Interviewer: The target is a DUF2960 family protein from Gammaproteobacteria: MARIVRYTYKSETKEIPFSFREFHGPFEAAAAAEGIDISDFDTMLKQVEMASNNPGAVKDFRHSYFTKLGFSKVRFVKED

The starting binder is a nanobody: EVQLVESGGGLVQPGRSLTLSCAASGFTVSDNYVGWYRQAPGKQRELVAAILDSVIVYADSVKGRFTISRDNAKNSIYLQMNSLRPEDTALYYCAALLIERTKEYWGQGTQVTVSS

Predicted complex (target, then binder):
């Protein structure tokens, strides 16, 4: 199933095709599109999940991390 | 060069307190993910506490007893450990994930032993 991810990276807005076969979610796809390796972050985030039953913390860390990388407004876009 | 140097470990009795320090160089602690991890003999390394911007997380096992903090003037991270238990015995590591490099860095660790 094909979906579209829209994101802004350092003032440039792009749309890319998305597949759950390739990526867990829109943030991971956006990072890959910009050639950014987030494997160390993925490892760190898994350790947060293992140590704390707090889904809000995982979400907040992911949002903070991608914001600091220069991403904003990362989301799936609705197809009409 | 990125370096993380832990200090403040030692032998303490159960119920006592200890403060760990981590001096960072080569990056700014307030701009990056920083945290404390620990590894007990025969166990996998586990998160103790981490901070990025205003987001702080604690492992459920230490929540309410341990506090992570930063001192930007000294470019340092601290772990205040209260009500220590024998199960807190471990080698404690300071770690950072540098945003600019998207890469993690680790200190050599400081030993905390909680025993009667």
């Amino acid at each position: 199933m094909a979906r579209i991810v829209r994101y802004t990276y350092k003032s440039e807005t792009k749309e890319i095709p998305f597949s759950f076969r390739e990526f867990h979610g829109p943030f991971e796809a956006a990072a890959a599109a910009e050639g950014i390796d987030i494997s160390d972050f993925d490892t760190m985030l898994k350790q947060v999940e293992m140590a704390s039953n707090n889904p809000g913390a995982v979400k907040d860390f992911r949002h903070s991390y991608f914001t600091k990388l220069g991403f904003s407004k990362v989301r799936f876009v609705k197809e009409d | 060069e990125v370096q993380l140097v832990e200090s403040g470990g030692g032998l303490v009795q159960p119920g006592r307190s200890l403060t760990l320090s981590c001096a960072a160089s080569g990056f700014t602690v307030s701009d990056n993910y920083v945290g404390w991890y620990r590894q007990a003999p025969g166990k996998q390394r586990e998160l103790v506490a981490a901070i990025l911007d205003s987001v702080i997380v604690y492992a459920d096992s230490v929540k309410g007893r341990f506090t992570i903090s930063r001192d930007n003037a000294k470019n340092s991270i601290y772990l205040q450990m209260n009500s220590l238990r024998p199960e807190d015995t471990a080698l404690y590591y300071c770690a950072a994930l540098l945003i600019e490099r998207t890469k993690e860095y680790w200190g050599q660790g400081t030993q905390v032993t909680v025993s009667s």

Where does it sit?

Designer: On a mostly helical face, where the target's M44, V48, F61 and Y65 offer hydrophobic surface, flanked by its charged D40 and K68. Numbering is sequential along each chain, with no antibody scheme. The structures, and each swap's effect on binding, are computed rather than measured.

Interviewer: In the binder's CDR3, I99 rests against target Y65, K68 and L69. Can I order I99V without worrying about losing binding?

Designer: Yes, predicted binding holds steady. Valine reaches the same residues, so the extra carbon seems dispensable. The starting design remains the parent.

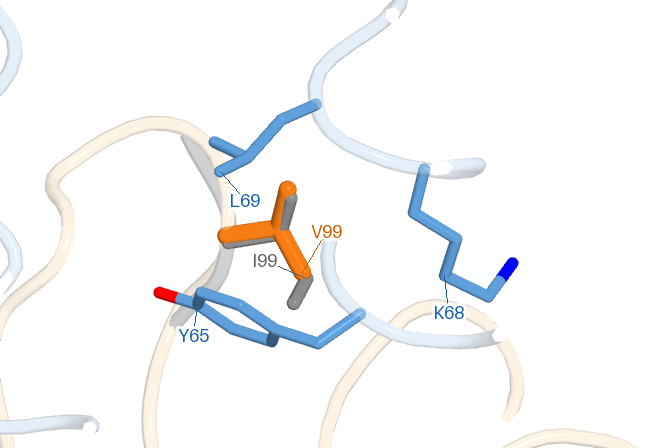
I99V beside target Y65, K68 and L69, with the old side chain gray, the new one orange and target residues blue. These views use one predicted model apiece and draw its polar contacts as dashes; the text follows the consensus of the predictions, so the two can differ.

Interviewer: Binder T102, also in CDR3, hydrogen-bonds to the backbone of target D37. Is T102N an upgrade or a downgrade?

Designer: Neither; a predicted sideways move. Asparagine keeps that bond, touches target D37 and I38 and hydrogen-bonds to Y65, without evident benefit.

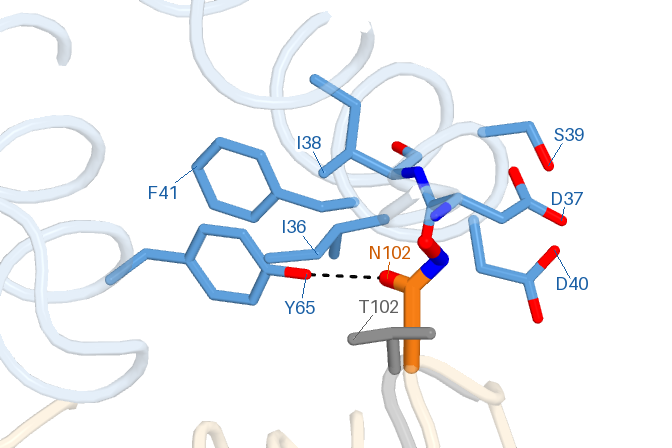
T102N with target D37, I38 and Y65.

Interviewer: Now pair T102N with L97F, at a CDR3 leucine touching target D40, F41 and Y65. Is binding tightened or loosened?

Designer: Seemingly neither, in the model. Phenylalanine adds target M44, but binder E104 loses target D40, so the changes may cancel. The parent stays.

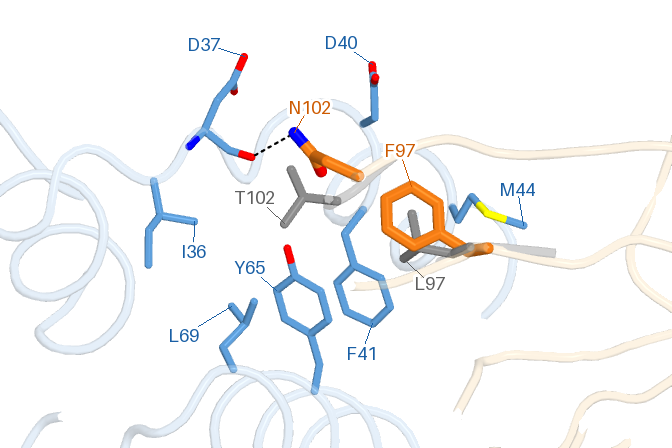
L97F and T102N amid target D37, D40, F41, M44 and Y65.

Interviewer: Binder E100, in CDR3, has no lasting target contact. Would you expect E100D to loosen the hold?

Designer: No, the predicted hold is unchanged. Aspartate keeps the charge and likewise finds no steady partner.

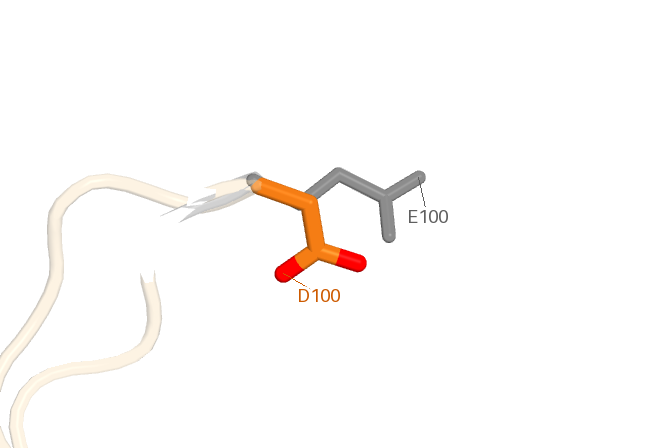
E100D, with no target residue near enough to draw.

Interviewer: In CDR3, E104 lies against target D40 and bonds to it through its own backbone. Can I safely order E104L together with I99V?

Designer: Yes, binding is predicted to improve, and this variant becomes the parent. Both positions keep their partners. Since I99V alone is neutral, the likely gain comes from removing a negative charge beside target D40 while preserving the backbone bond.

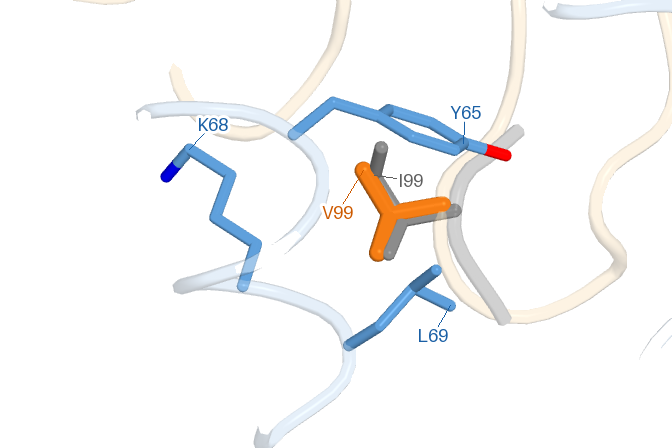
I99V against target Y65, K68 and L69.

Interviewer: In CDR2, A50 grazes target F61, and V55 contacts target D60 and F61. Is A50W with V55F an upgrade or a downgrade?

Designer: Neither, as computed. Tryptophan reaches target M44 and F61, and phenylalanine keeps valine's partners. However, binder L52 and L97 lose some packing, perhaps offsetting that. Neither swap is kept.

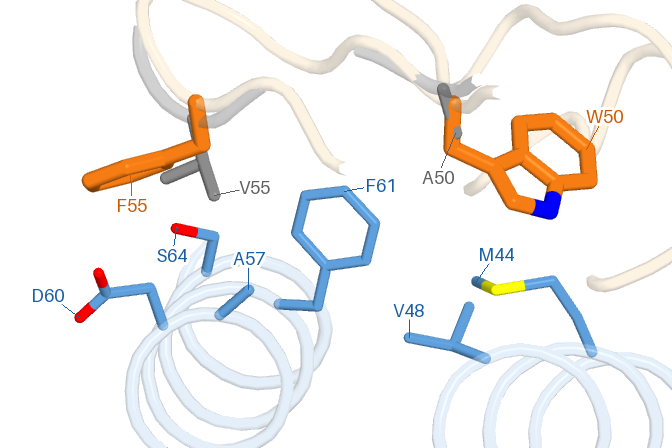
A50W and V55F near target M44, D60 and F61.

Interviewer: Binder A59, in CDR2, only brushes target A51. Does A59M tighten or loosen binding?

Designer: Neither, by the look of the prediction. Methionine settles against target A51 and binder L47 picks up target Q47, apparently too little to matter.

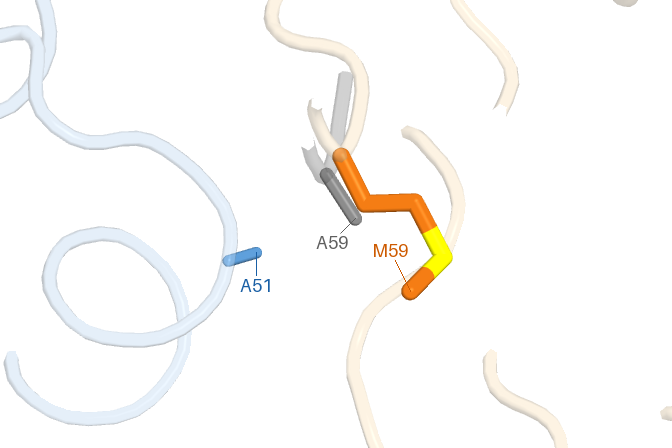
A59M beside target A51.

Interviewer: Binder L104 has that packing and backbone bond with target D40. Would you expect L104M to loosen the hold?

Designer: No, it tightens the predicted hold, giving a new parent. Methionine makes the same contacts, so they don't explain the gain. Its flexible, unbranched chain may simply fit better.

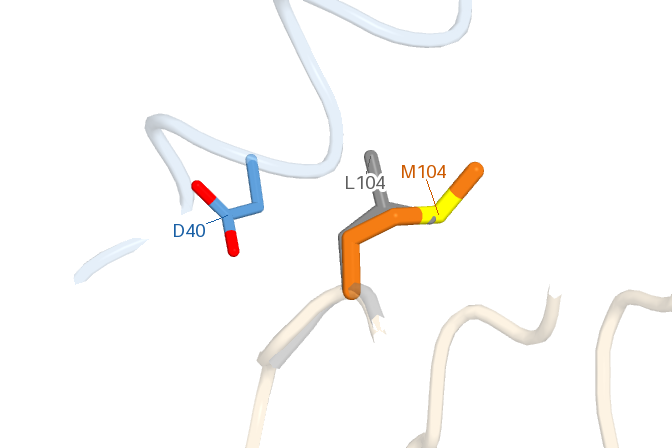
L104M beside target D40.

Interviewer: Binder L97 now touches target D40, F41, M44 and Y65. Can I order L97F, with M104L restoring leucine beside target D40, without losing binding?

Designer: No, predicted binding drops sharply. Phenylalanine keeps those partners, but binder L52 loses target S64, Y65 and K68, despite new contacts elsewhere. Undoing the methionine probably costs something, and the ring may shift the binder. L97F is tolerated in the earlier pairing, so I can't blame it alone.

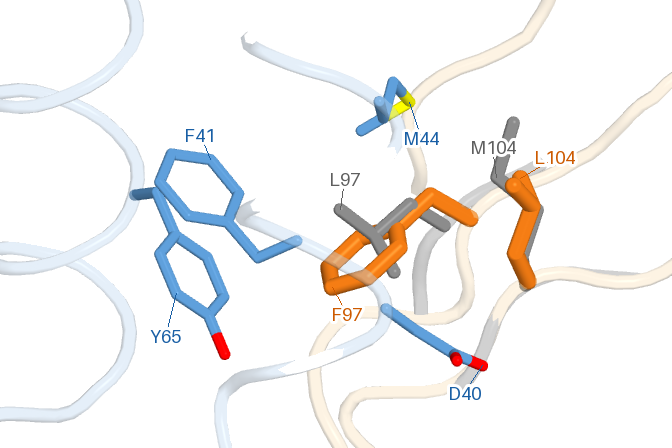
L97F and M104L with target D40, F41, M44 and Y65.

Interviewer: At that same binder leucine, is L97K alone an upgrade or a downgrade?

Designer: A large predicted downgrade. Lysine touches and hydrogen-bonds to target Y65 but gives up D40, F41 and M44, while binder V99 loses target Y65. A charged tip probably suits this largely hydrophobic spot poorly, even with an aspartate nearby.

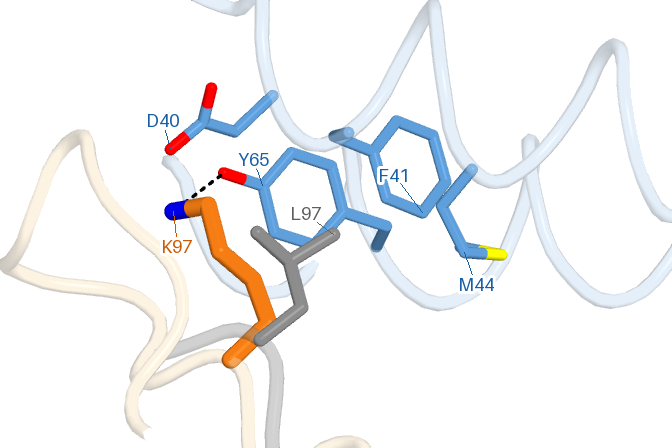
L97K among target D40, F41, M44 and Y65.

Interviewer: In CDR1, D31 scarcely reaches target K68. With D31Q, is binding tightened or loosened?

Designer: Seemingly neither, as modelled. Glutamine's contact is just as marginal, which suggests the charge here contributes little. The parent stands.

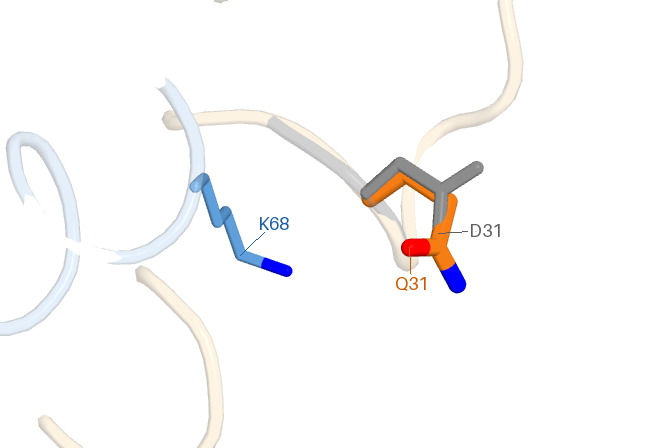
D31Q near target K68.

Interviewer: Take A59F, at the binder alanine skimming target A51, together with L97K, at the leucine against target F41 and its neighbours. Would you expect a looser hold?

Designer: Yes, far looser in the prediction. No reliable binding pose emerges, so there are no contacts to interpret. Lysine alone is damaging enough to be the likely cause, and the effect of A59F is unknown.

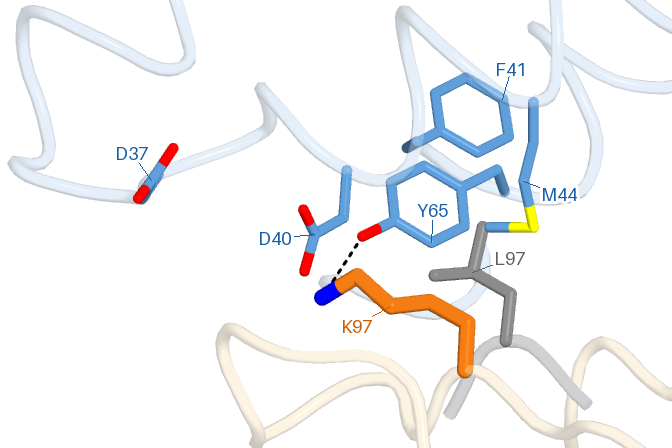
L97K with target D37, D40, F41, M44 and Y65.

Interviewer: Binder V99 meets target Y65, K68 and L69, while binder E100 has no steady partner. Can I order V99I with E100D without worry?

Designer: Yes, binding is expected to hold steady. Isoleucine keeps valine's contacts, and target M44 trades binder L97 for M104. The two branched residues again look interchangeable, and the parent stays.

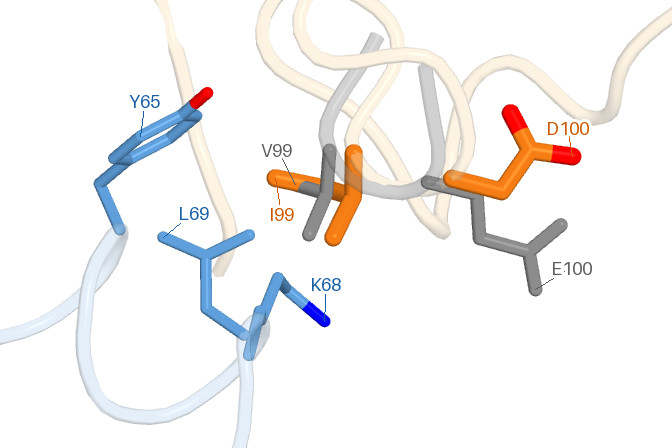
V99I and E100D with target Y65, K68 and L69.

Interviewer: Binder L97 and V99 share target Y65, with the leucine also on D40, F41 and M44. Is L97V with V99W an upgrade or a downgrade?

Designer: A steep downgrade, as computed. Valine at 97 loses target D40 and F41, and tryptophan at 99 loses target L69. One may be too short and the other too bulky, but this variant can't separate them.

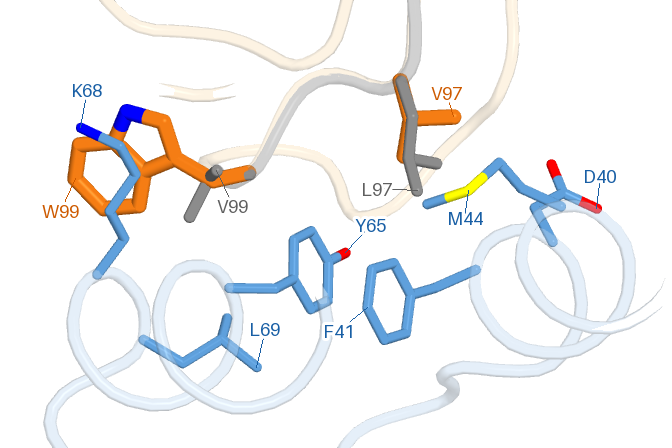
L97V and V99W amid target D40, F41, M44, Y65, K68 and L69.

Interviewer: Binder T102 still bonds to the backbone of target D37, and binder E100 remains unpartnered. With E100D and T102N together, is binding tightened or loosened?

Designer: Tightened, by the look of the model, and both are carried forward. Asparagine hydrogen-bonds to target Y65 instead, binder M104 gains target M44, and aspartate stays free. Each swap alone is neutral in the starting design, so the gain may depend on their pairing or on the altered CDR3 around them.

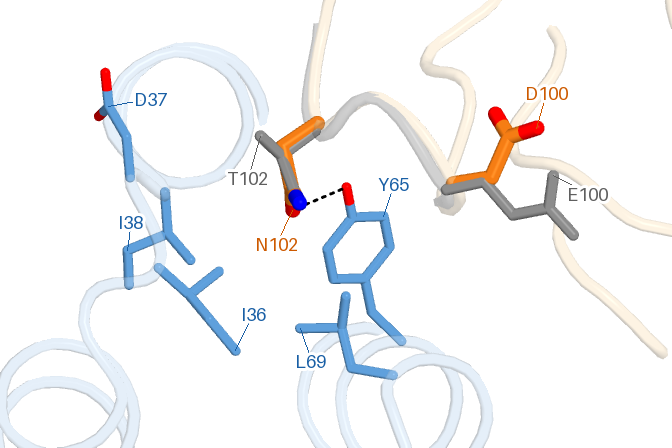
E100D and T102N near target D37, I38, Y65 and L69.

Interviewer: In CDR2, D53 forms a salt bridge with target K68. Would you expect D53I to loosen the hold?

Designer: No, the computed hold is unchanged, and the parent stays. Isoleucine leans on target K68, and binder Y33 gains hydrogen bonds to target S64 and the Y65 backbone. These may compensate for the lost bridge and for binder L52 losing much of its packing.

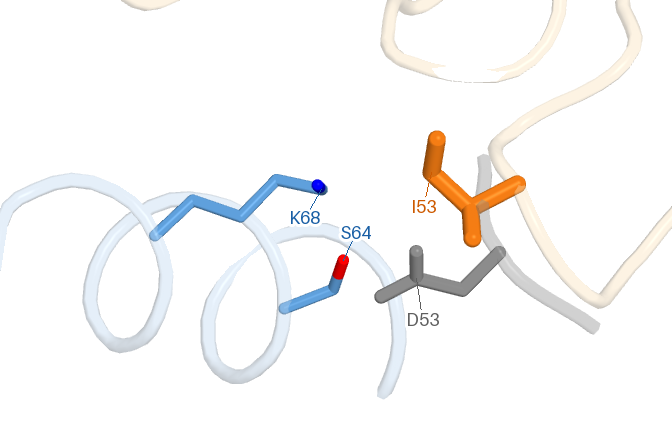
D53I beside target S64 and K68.

Interviewer: Which design comes out best overall?

Designer: The one carrying I99V, E100D, T102N and E104M. It is predicted to bind far better than the start, with a confidently modelled interface: EVQLVESGGGLVQPGRSLTLSCAASGFTVSDNYVGWYRQAPGKQRELVAAILDSVIVYADSVKGRFTISRDNAKNSIYLQMNSLRPEDTALYYCAALLVDRNKMYWGQGTQVTVSS

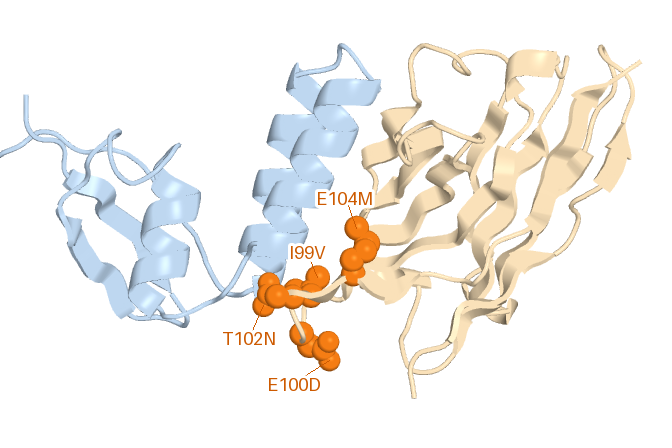
The whole final complex, with the target pale blue, the binder pale orange and side chains that differ from the start as orange spheres.

Interviewer: So what does this target want from a binder?

Designer: The predictions favor hydrophobic coverage of its helices. Binder Y33, L52, V55 and V57 surround target F61, while framework L47 covers target V48 and A51. Binder Y37, Y58 and D60 add hydrogen bonds along the target's stretch from Q47 to N53.

In CDR3, they favor leucine at 97 against target F41, M44 and Y65, and valine or isoleucine at 99. At 104 they prefer an uncharged side chain beside target D40, with methionine ahead of leucine. Asparagine at 102, bonding to target Y65, is favored in company with aspartate at 100.

They argue against lysine at 97, glutamate at 104, and shrinking 97 while enlarging 99. Phenylalanine at 97 is risky, and extra bulk in CDR2 brings no predicted gain, even where it adds contacts.